# Minibinder edits against an alpha/beta hydrolase

The target is an alpha/beta hydrolase from Streptosporangiales.

Target sequence: MTPGTVVLLHSPHGAADGWGDLPEMLRSYGLDVIAPDVPDAAGPRYVARASLVIAATDPSVPLVLVGHGAAGPLLPAVALAQRAAHRGVGGYVFVDADLPRPRRGHEHDHEEGHGEPPAPVPADWPDAPCGYLWTHADRTAGSAERERSVREARLRGWTVVEHEPPAAAAQSLSELIATL

Starting binder sequence: SSEEDELRRIIVEVEGREFLVYYDKEEKRVKFEFADGFSIPLEDYRKIHKKYGGKLSIKKVLESTAKGLAKFKLAE

This is the structural model for those sequences.
Amino acid sequence: MTPGTVVLLHSPHGAADGWGDLPEMLRSYGLDVIAPDVPDAAGPRYVARASLVIAATDPSVPLVLVGHGAAGPLLPAVALAQRAAHRGVGGYVFVDADLPRPRRGHEHDHEEGHGEPPAPVPADWPDAPCGYLWTHADRTAGSAERERSVREARLRGWTVVEHEPPAAAAQSLSELIATL
Amino acid sequence: SSEEDELRRIIVEVEGREFLVYYDKEEKRVKFEFADGFSIPLEDYRKIHKKYGGKLSIKKVLESTAKGLAKFKLAE
């Protein structure tokens, strides 16, 4: 697909500068890109702050939401907010990210259970094509955690791109967005 | 100010329900009444709007944001 705007959503408690040169490289390929900086927020507050920044940019639609790390589970909620504001979301890309889990009254597999509610995932999600980009360039996560997420993405039938860091990540992302 | 007057009460309607965003002059924050206490200092919002802003007014950006967050609240 050809997106109106690519939205790069960094991990909660991270920052937009963590993308490095990626936004500029994507722009050099002819993509319109925004990279909201959402400092010091997680869960519902992350979604609220990100939605405010997206609204402020008045982006061309459809949006492609790109989530890194722990932002992955938040993408469905961000998309819900965008669609309610009449901005179409045409795709999702998960970059070295955790995946959203549908809820249906099933038991959650979280060890803590204290004050860390997962972001809700709508029952009808995914509502647009999804892809996964695994770059092996994770700042903190171990390979086993990432392999589990990649295996799950494959089981869900998503296009998975596994790539050698760092020179080609932006090109791989651009090509993955094009195939959504 | 005129901006503060425009932000005094912003009501959006989503699925037949009304949702309020307002400026609290005492705390100097824009508050989304329905979004689990989400609020932002007006000055921080002005910085966001200046840094990222397109052609939309601050009020229109807040209305758009409120519609999105209201839908999220309704999905609970």

All structures and binding effects described here are computed predictions, not measurements.

## Helix 2 and the adjoining loop

The first candidate changes binder glycine 53 to tryptophan, and predicted affinity declines steeply from the running best, here the starting design. Gly53 lies in a loop and only grazes target Ala56. With tryptophan, the binder has no reliable placement on the target. The loop may need the small size or backbone freedom of glycine.

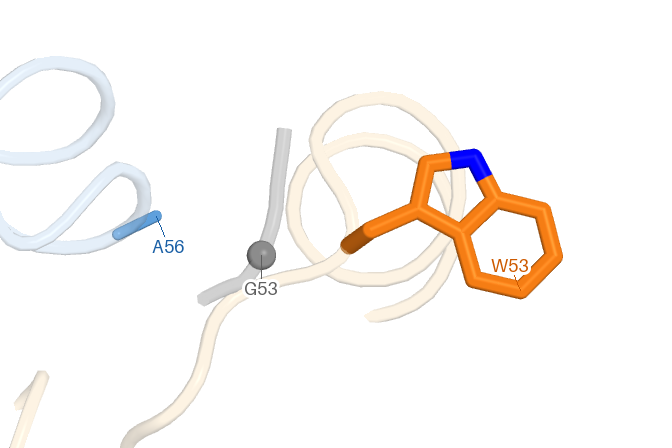
Glycine 53 to tryptophan, overlaid on the earlier pose near target Ala56, with the old residue gray, the new one orange and the target blue. Dashes in these pictures mark polar contacts in a single prediction; the discussion ignores those that don't recur across predictions.

Changing isoleucine 48 to valine on the binder sends predicted binding far below the running best. From helix 2, Ile48 rests against target Arg49 and Val53, whereas valine reaches only Val53. Both side chains are branched and nonpolar, so the extra carbon of isoleucine probably matters for its reach.

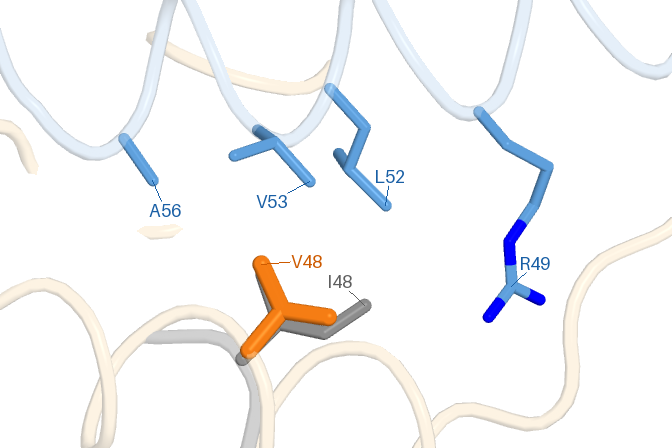
Isoleucine 48 to valine, with target Arg49, Leu52, Val53 and Ala56.

## The face of helix 3

The candidate with binder leucine 69 changed to tyrosine is predicted to bind much less tightly than the running best. Leu69 meets target Ala48. Tyrosine keeps that contact, adds packing against target Pro44 and hydrogen-bonds to its backbone. These additions do not explain the loss, though the larger, more polar ring may be costly to accommodate.

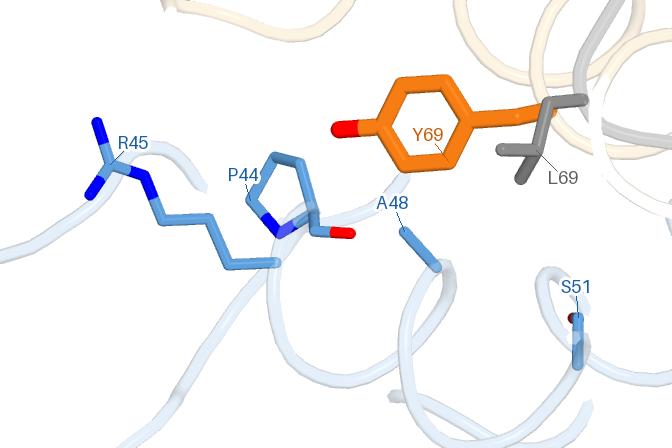
Leucine 69 to tyrosine, with target Pro44, Arg45, Ala48 and Ser51.

For binder leucine 62 to glutamate, computed affinity shows a large decline from the running best. Leu62 only brushes target Leu52, yet the edit leaves no dependable model of the complex. The leucine may support the binder's own packing, a role poorly suited to a charged group.

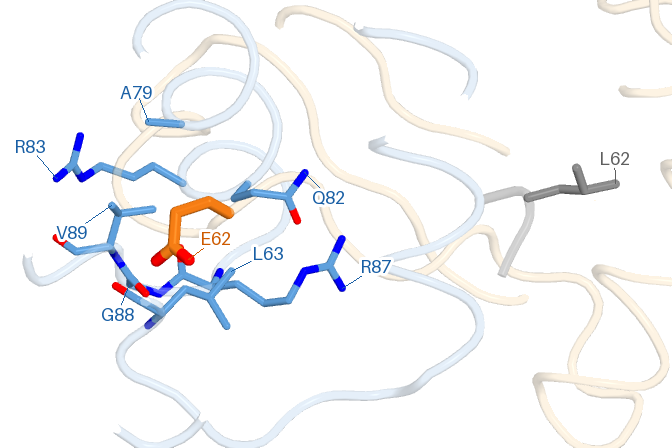
Leucine 62 to glutamate, overlaid on the earlier pose, with target residues including Gln82, Arg83 and Arg87.

Editing valine 61 to tryptophan on the binder brings modelled binding down from the running best. Val61 sits against target Ala55 and Ala56. Tryptophan retains both, and also contacts target Leu52 and hydrogen-bonds to its backbone. The contacts alone do not account for the decline, but a compact side chain may fit these alanines more comfortably.

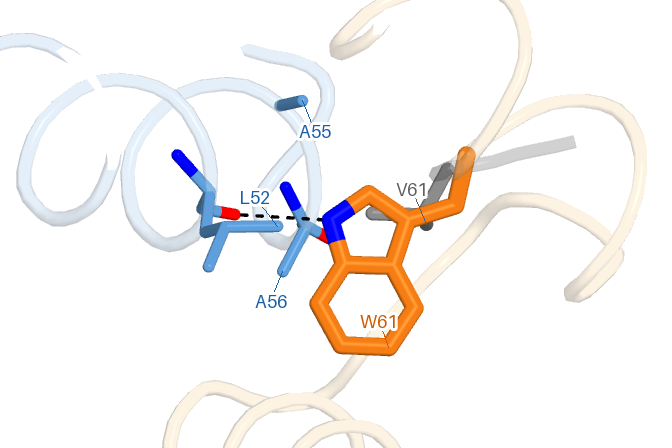
Valine 61 to tryptophan, with target Leu52, Ala55 and Ala56.

With serine 64 changed to glutamate, the binder is expected to hold the target less tightly than the running best does. A hydrogen bond to target Arg87 becomes a salt bridge. Pairing the charges may not repay the cost of stripping water from them and immobilizing a longer side chain.

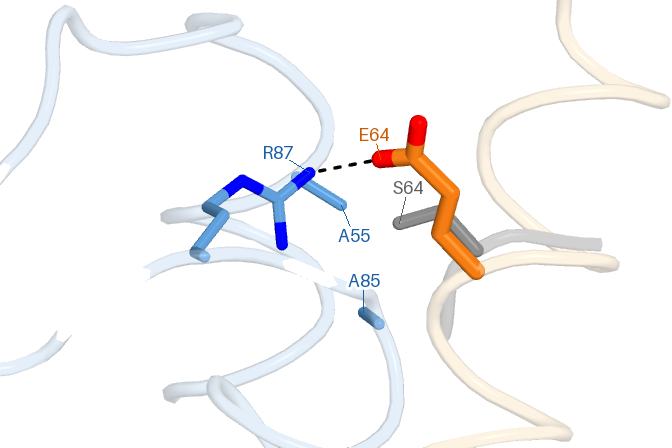
Serine 64 to glutamate, with target Ala55, Ala85 and Arg87.

Binder leucine 62 to lysine gives a sharp drop in predicted affinity from the running best. The light touch on target Leu52 again gives way to a complex that cannot be placed with confidence. Since both charges fare badly, loss of nonpolar character is a likelier cause than a particular repulsion.

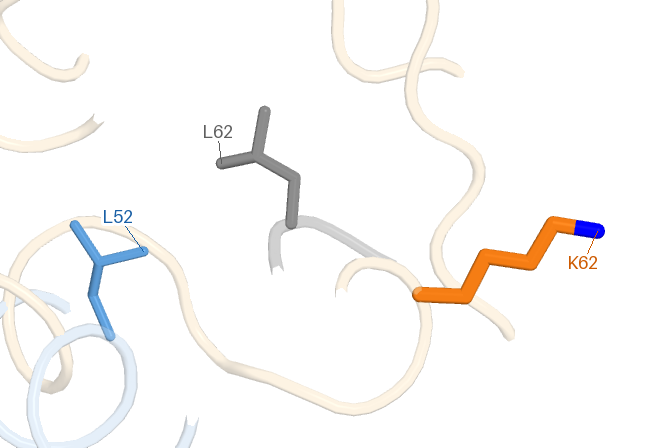
Leucine 62 to lysine, overlaid on the earlier pose beside target Leu52.

Changing serine 64 to tryptophan on the binder puts computed binding far below the running best. Serine hydrogen-bonds to target Arg87, while tryptophan yields no convincing bound arrangement. Together with the glutamate result, this suggests limited room at the position.

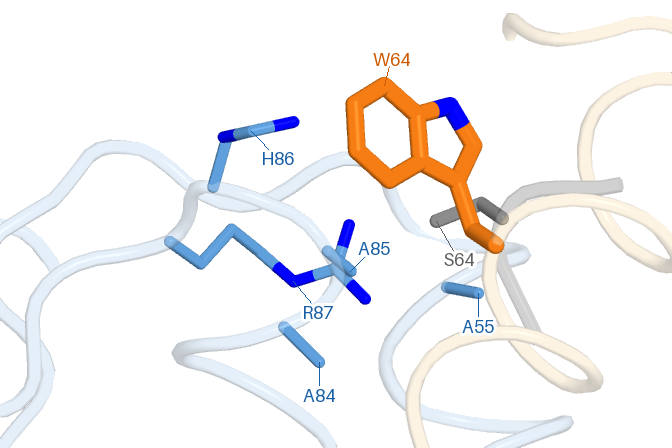
Serine 64 to tryptophan, with target Ala55, Ala84, Ala85, His86 and Arg87.

The candidate changing binder glycine 68 to tryptophan is predicted to bind far more weakly than the running best. Gly68 skims target Ala81, Ala84 and Ala85, and the tryptophan version finds no trustworthy docking position. Having no side chain probably lets helix 3 approach these alanines closely, so a faint contact need not mean spare room.

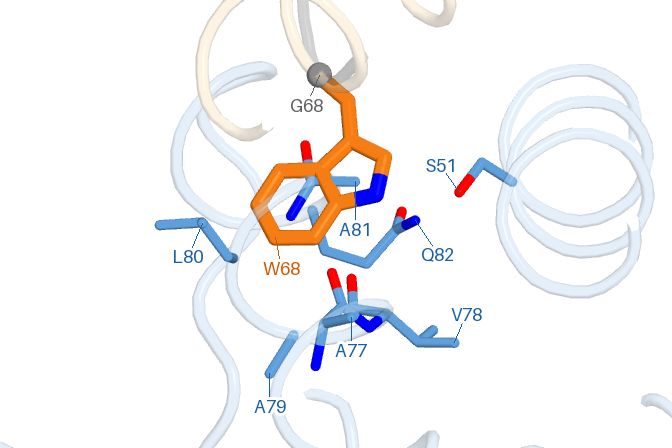
Glycine 68 to tryptophan, overlaid on the earlier pose, with target Ser51 and Ala77 through Gln82.

For binder serine 64 to histidine, modelled affinity declines from the running best. Histidine preserves the hydrogen bond to target Arg87 and adds contact with target Ala85. All three replacements are larger than serine and the bulkiest fares worst, which suggests that size matters even when the arginine remains engaged.

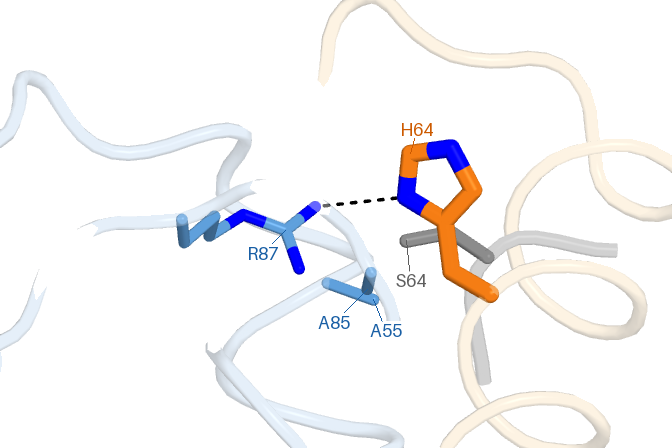
Serine 64 to histidine, with target Ala55, Ala85 and Arg87.

## Both helices and the loop facing target Arg45

Editing tyrosine 52 to lysine on the binder lowers predicted binding greatly relative to the running best. Tyr52, in helix 2, lies against target Val53 and Thr57 and hydrogen-bonds to the backbone of target Asp37. Lysine leaves the bound arrangement uncertain, perhaps because its charge is unwelcome on this partly nonpolar patch.

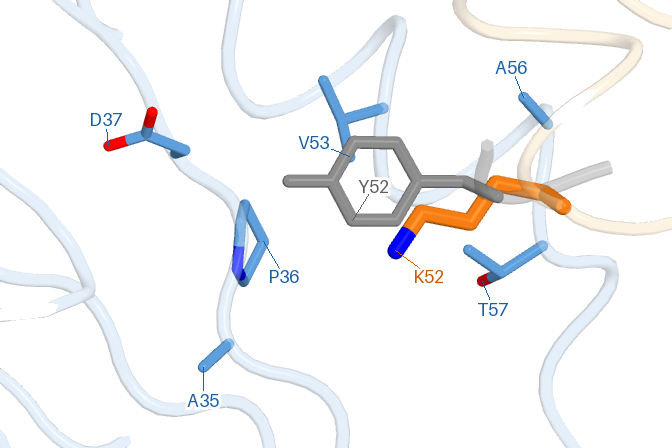
Tyrosine 52 to lysine, with target residues including Asp37, Val53 and Thr57.

With lysine 67 changed to isoleucine, the binder is predicted to bind much more tightly than the running best. Lys67, in helix 3, hardly reaches target Ala84, whereas isoleucine settles against it, plausibly giving the alanine's methyl group a better nonpolar partner. Elsewhere, binder Asp36 gains contact with target Pro44 and a salt bridge to target Arg45, and binder Phe38 reaches target Leu52. Part of the benefit may therefore come from how the whole binder sits. This candidate becomes the running best, and Ile67 carries forward.

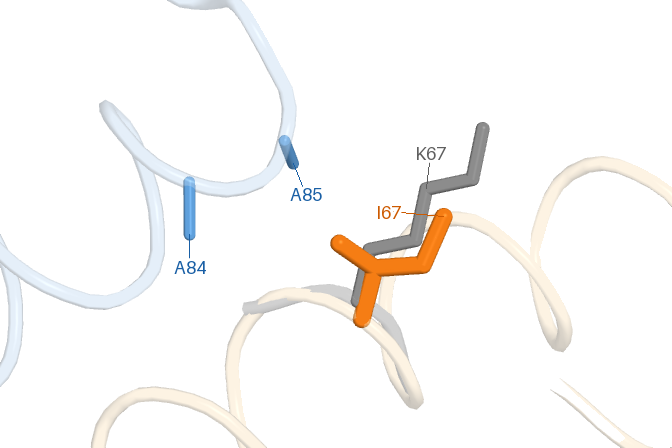
Lysine 67 to isoleucine, with target Ala84 and Ala85.

Binder leucine 69 to alanine causes a large fall in computed affinity from the new running best. Here Leu69 touches target Val47 and Ala48, while alanine makes no lasting contact. Binder Asp36 also loses its hold on target Pro44 and Arg45, although binder Tyr52 and Gly54 regain hydrogen bonds to the target backbone. With tyrosine also disfavored, the site appears to prefer a medium-sized nonpolar residue.

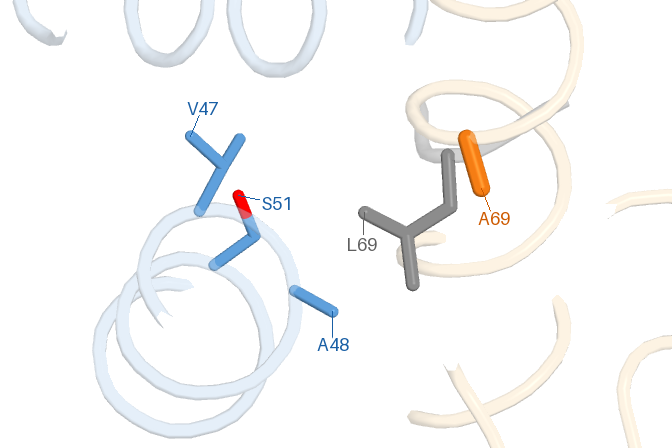
Leucine 69 to alanine, with target Val47, Ala48 and Ser51.

Changing glycine 37 to aspartate on the binder takes expected binding far below the running best. Either residue merely grazes target Arg45, so the added charge earns no salt bridge. Neighboring binder Asp36 loses its contacts with target Pro44 and Arg45, while the hydrogen bonds from binder Tyr52 and Gly54 again return. Glycine may permit the loop shape that presents Asp36 to the target.

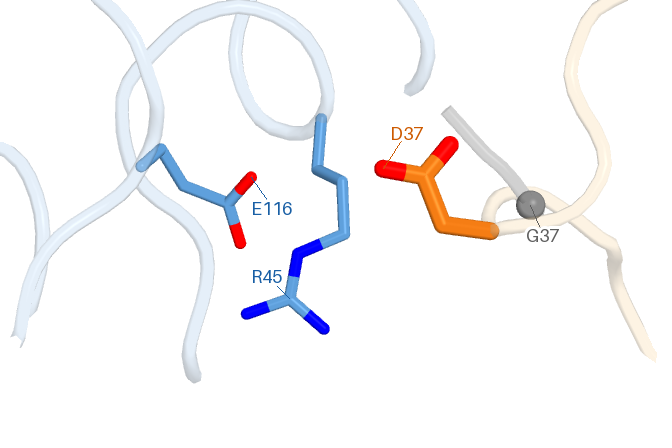
Glycine 37 to aspartate, with target Arg45 and Glu116.

## The surface around target Leu52 and Val53

The candidate changing binder tyrosine 45 to leucine is predicted to bind more tightly than the running best. Both residues press against target Leu52 from helix 2, and the edit restores a backbone hydrogen bond between binder Gly54 and target Ala56. The smaller, wholly nonpolar side chain may let the helix and loop seat more comfortably. Leu45 joins Ile67 in the running best.

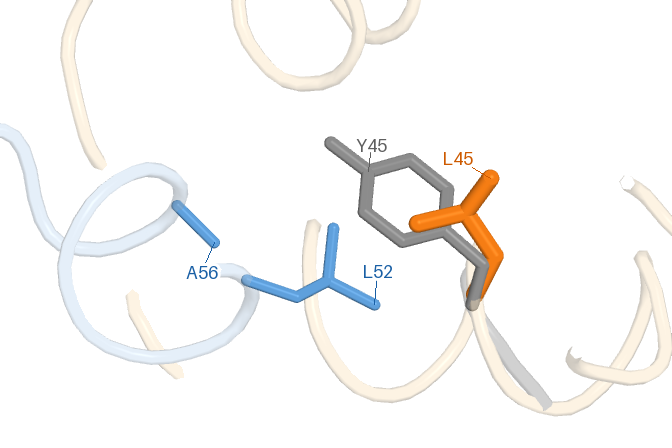
Tyrosine 45 to leucine, with target Leu52 and Ala56.

For binder phenylalanine 38 to leucine, predicted affinity declines steeply from this running best. The ring extends from strand 4 across target Ala48, Arg49 and Leu52, but leucine keeps only Ala48. Binder Asp36 also disengages from target Pro44 and Arg45. The broad ring probably both covers the target helix and steadies the nearby binder loop.

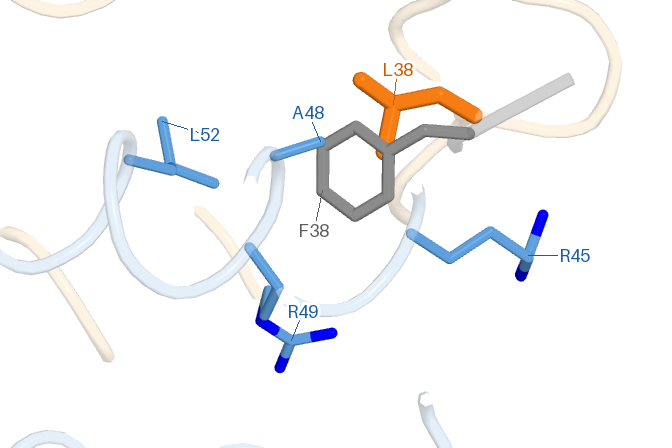
Phenylalanine 38 to leucine, with target Arg45, Ala48, Arg49 and Leu52.

Editing tyrosine 52 to threonine on the binder leaves modelled binding about level with the running best. Tyrosine now contacts target Ile34, Val53 and Thr57. Threonine instead meets target Ala56 and Thr57 and hydrogen-bonds to the Ala56 backbone, while binder Gly54 loses its own bond there. The exchange seems roughly even, suggesting that this position accepts different uncharged residues more readily than lysine. The running best keeps Tyr52.

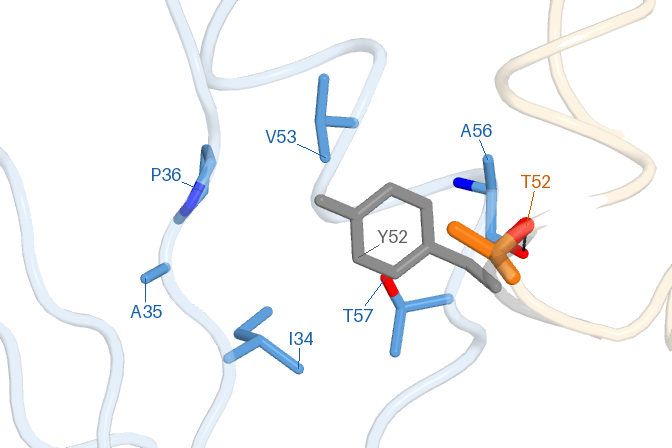
Tyrosine 52 to threonine, with target residues including Ile34, Val53, Ala56 and Thr57.

With threonine 65 changed to leucine, the binder is expected to bind less tightly than the running best. Both residues contact target Ser51 and Leu52 from helix 3. Binder Ile48 gains contact with target Leu52, but binder Asp36 loses its packing against target Pro44 and its hydrogen bond and salt bridge to target Arg45. The longer side chain may shift the binder enough to disturb that loop.

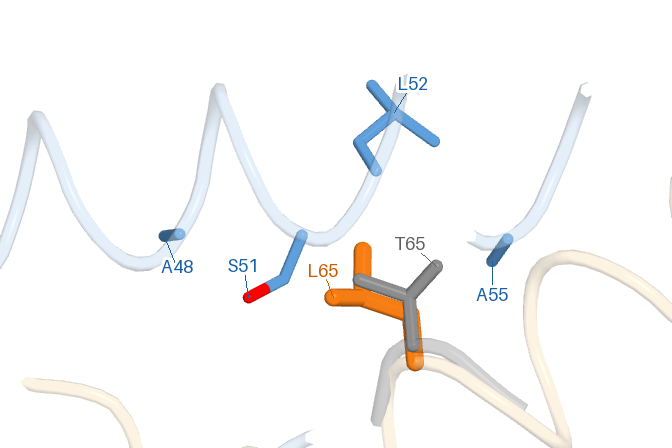
Threonine 65 to leucine, with target Ala48, Ser51, Leu52 and Ala55.

## The interface as a whole

The best design overall carries two edits, lysine 67 to isoleucine and tyrosine 45 to leucine. It is predicted to bind far better than the starting design, and its interface is modelled with confidence.

Final binder sequence: SSEEDELRRIIVEVEGREFLVYYDKEEKRVKFEFADGFSIPLEDLRKIHKKYGGKLSIKKVLESTAIGLAKFKLAE

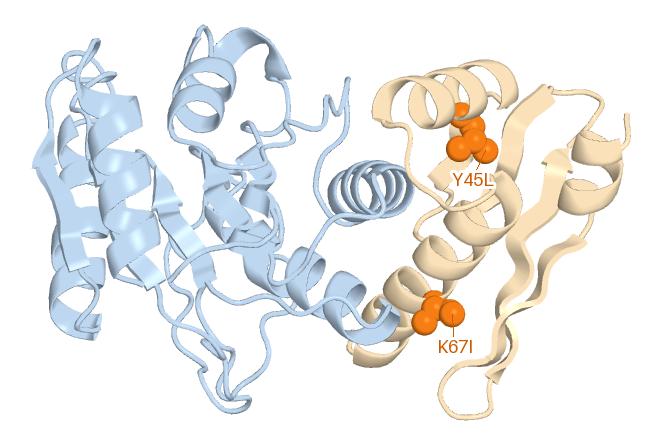
The final complex, with the target pale blue, the binder pale orange and the side chains that differ from the start as orange spheres.

The predictions favor closely fitted, mostly nonpolar coverage of the target helix from Pro44 to Thr57. On the binder, this means an aromatic ring at 38, leucines at 45 and 69, isoleucine at 48, and compact residues such as Val61 and Thr65. Binder position 52 accepts tyrosine or threonine. Against target Ala84, nonpolar Ile67 on the binder is strongly preferred to lysine. Binder Lys71 and Phe72 add packing, though no edit tests them.

The favored polar contacts pair a small binder Ser64 with target Arg87, and binder Asp36 with target Arg45. The latter pairing disappears in several candidates with weaker predicted binding, although its own contribution is never isolated.

The predictions disfavor the tested replacements of binder Gly37, Gly53 and Gly68, either charge at 62, lysine at 52, added bulk at 61, 64, 65 or 69, and trimming at 38, 48 or 69. On this alanine-rich surface, they reward a side chain of suitable size more consistently than an extra hydrogen bond or charge.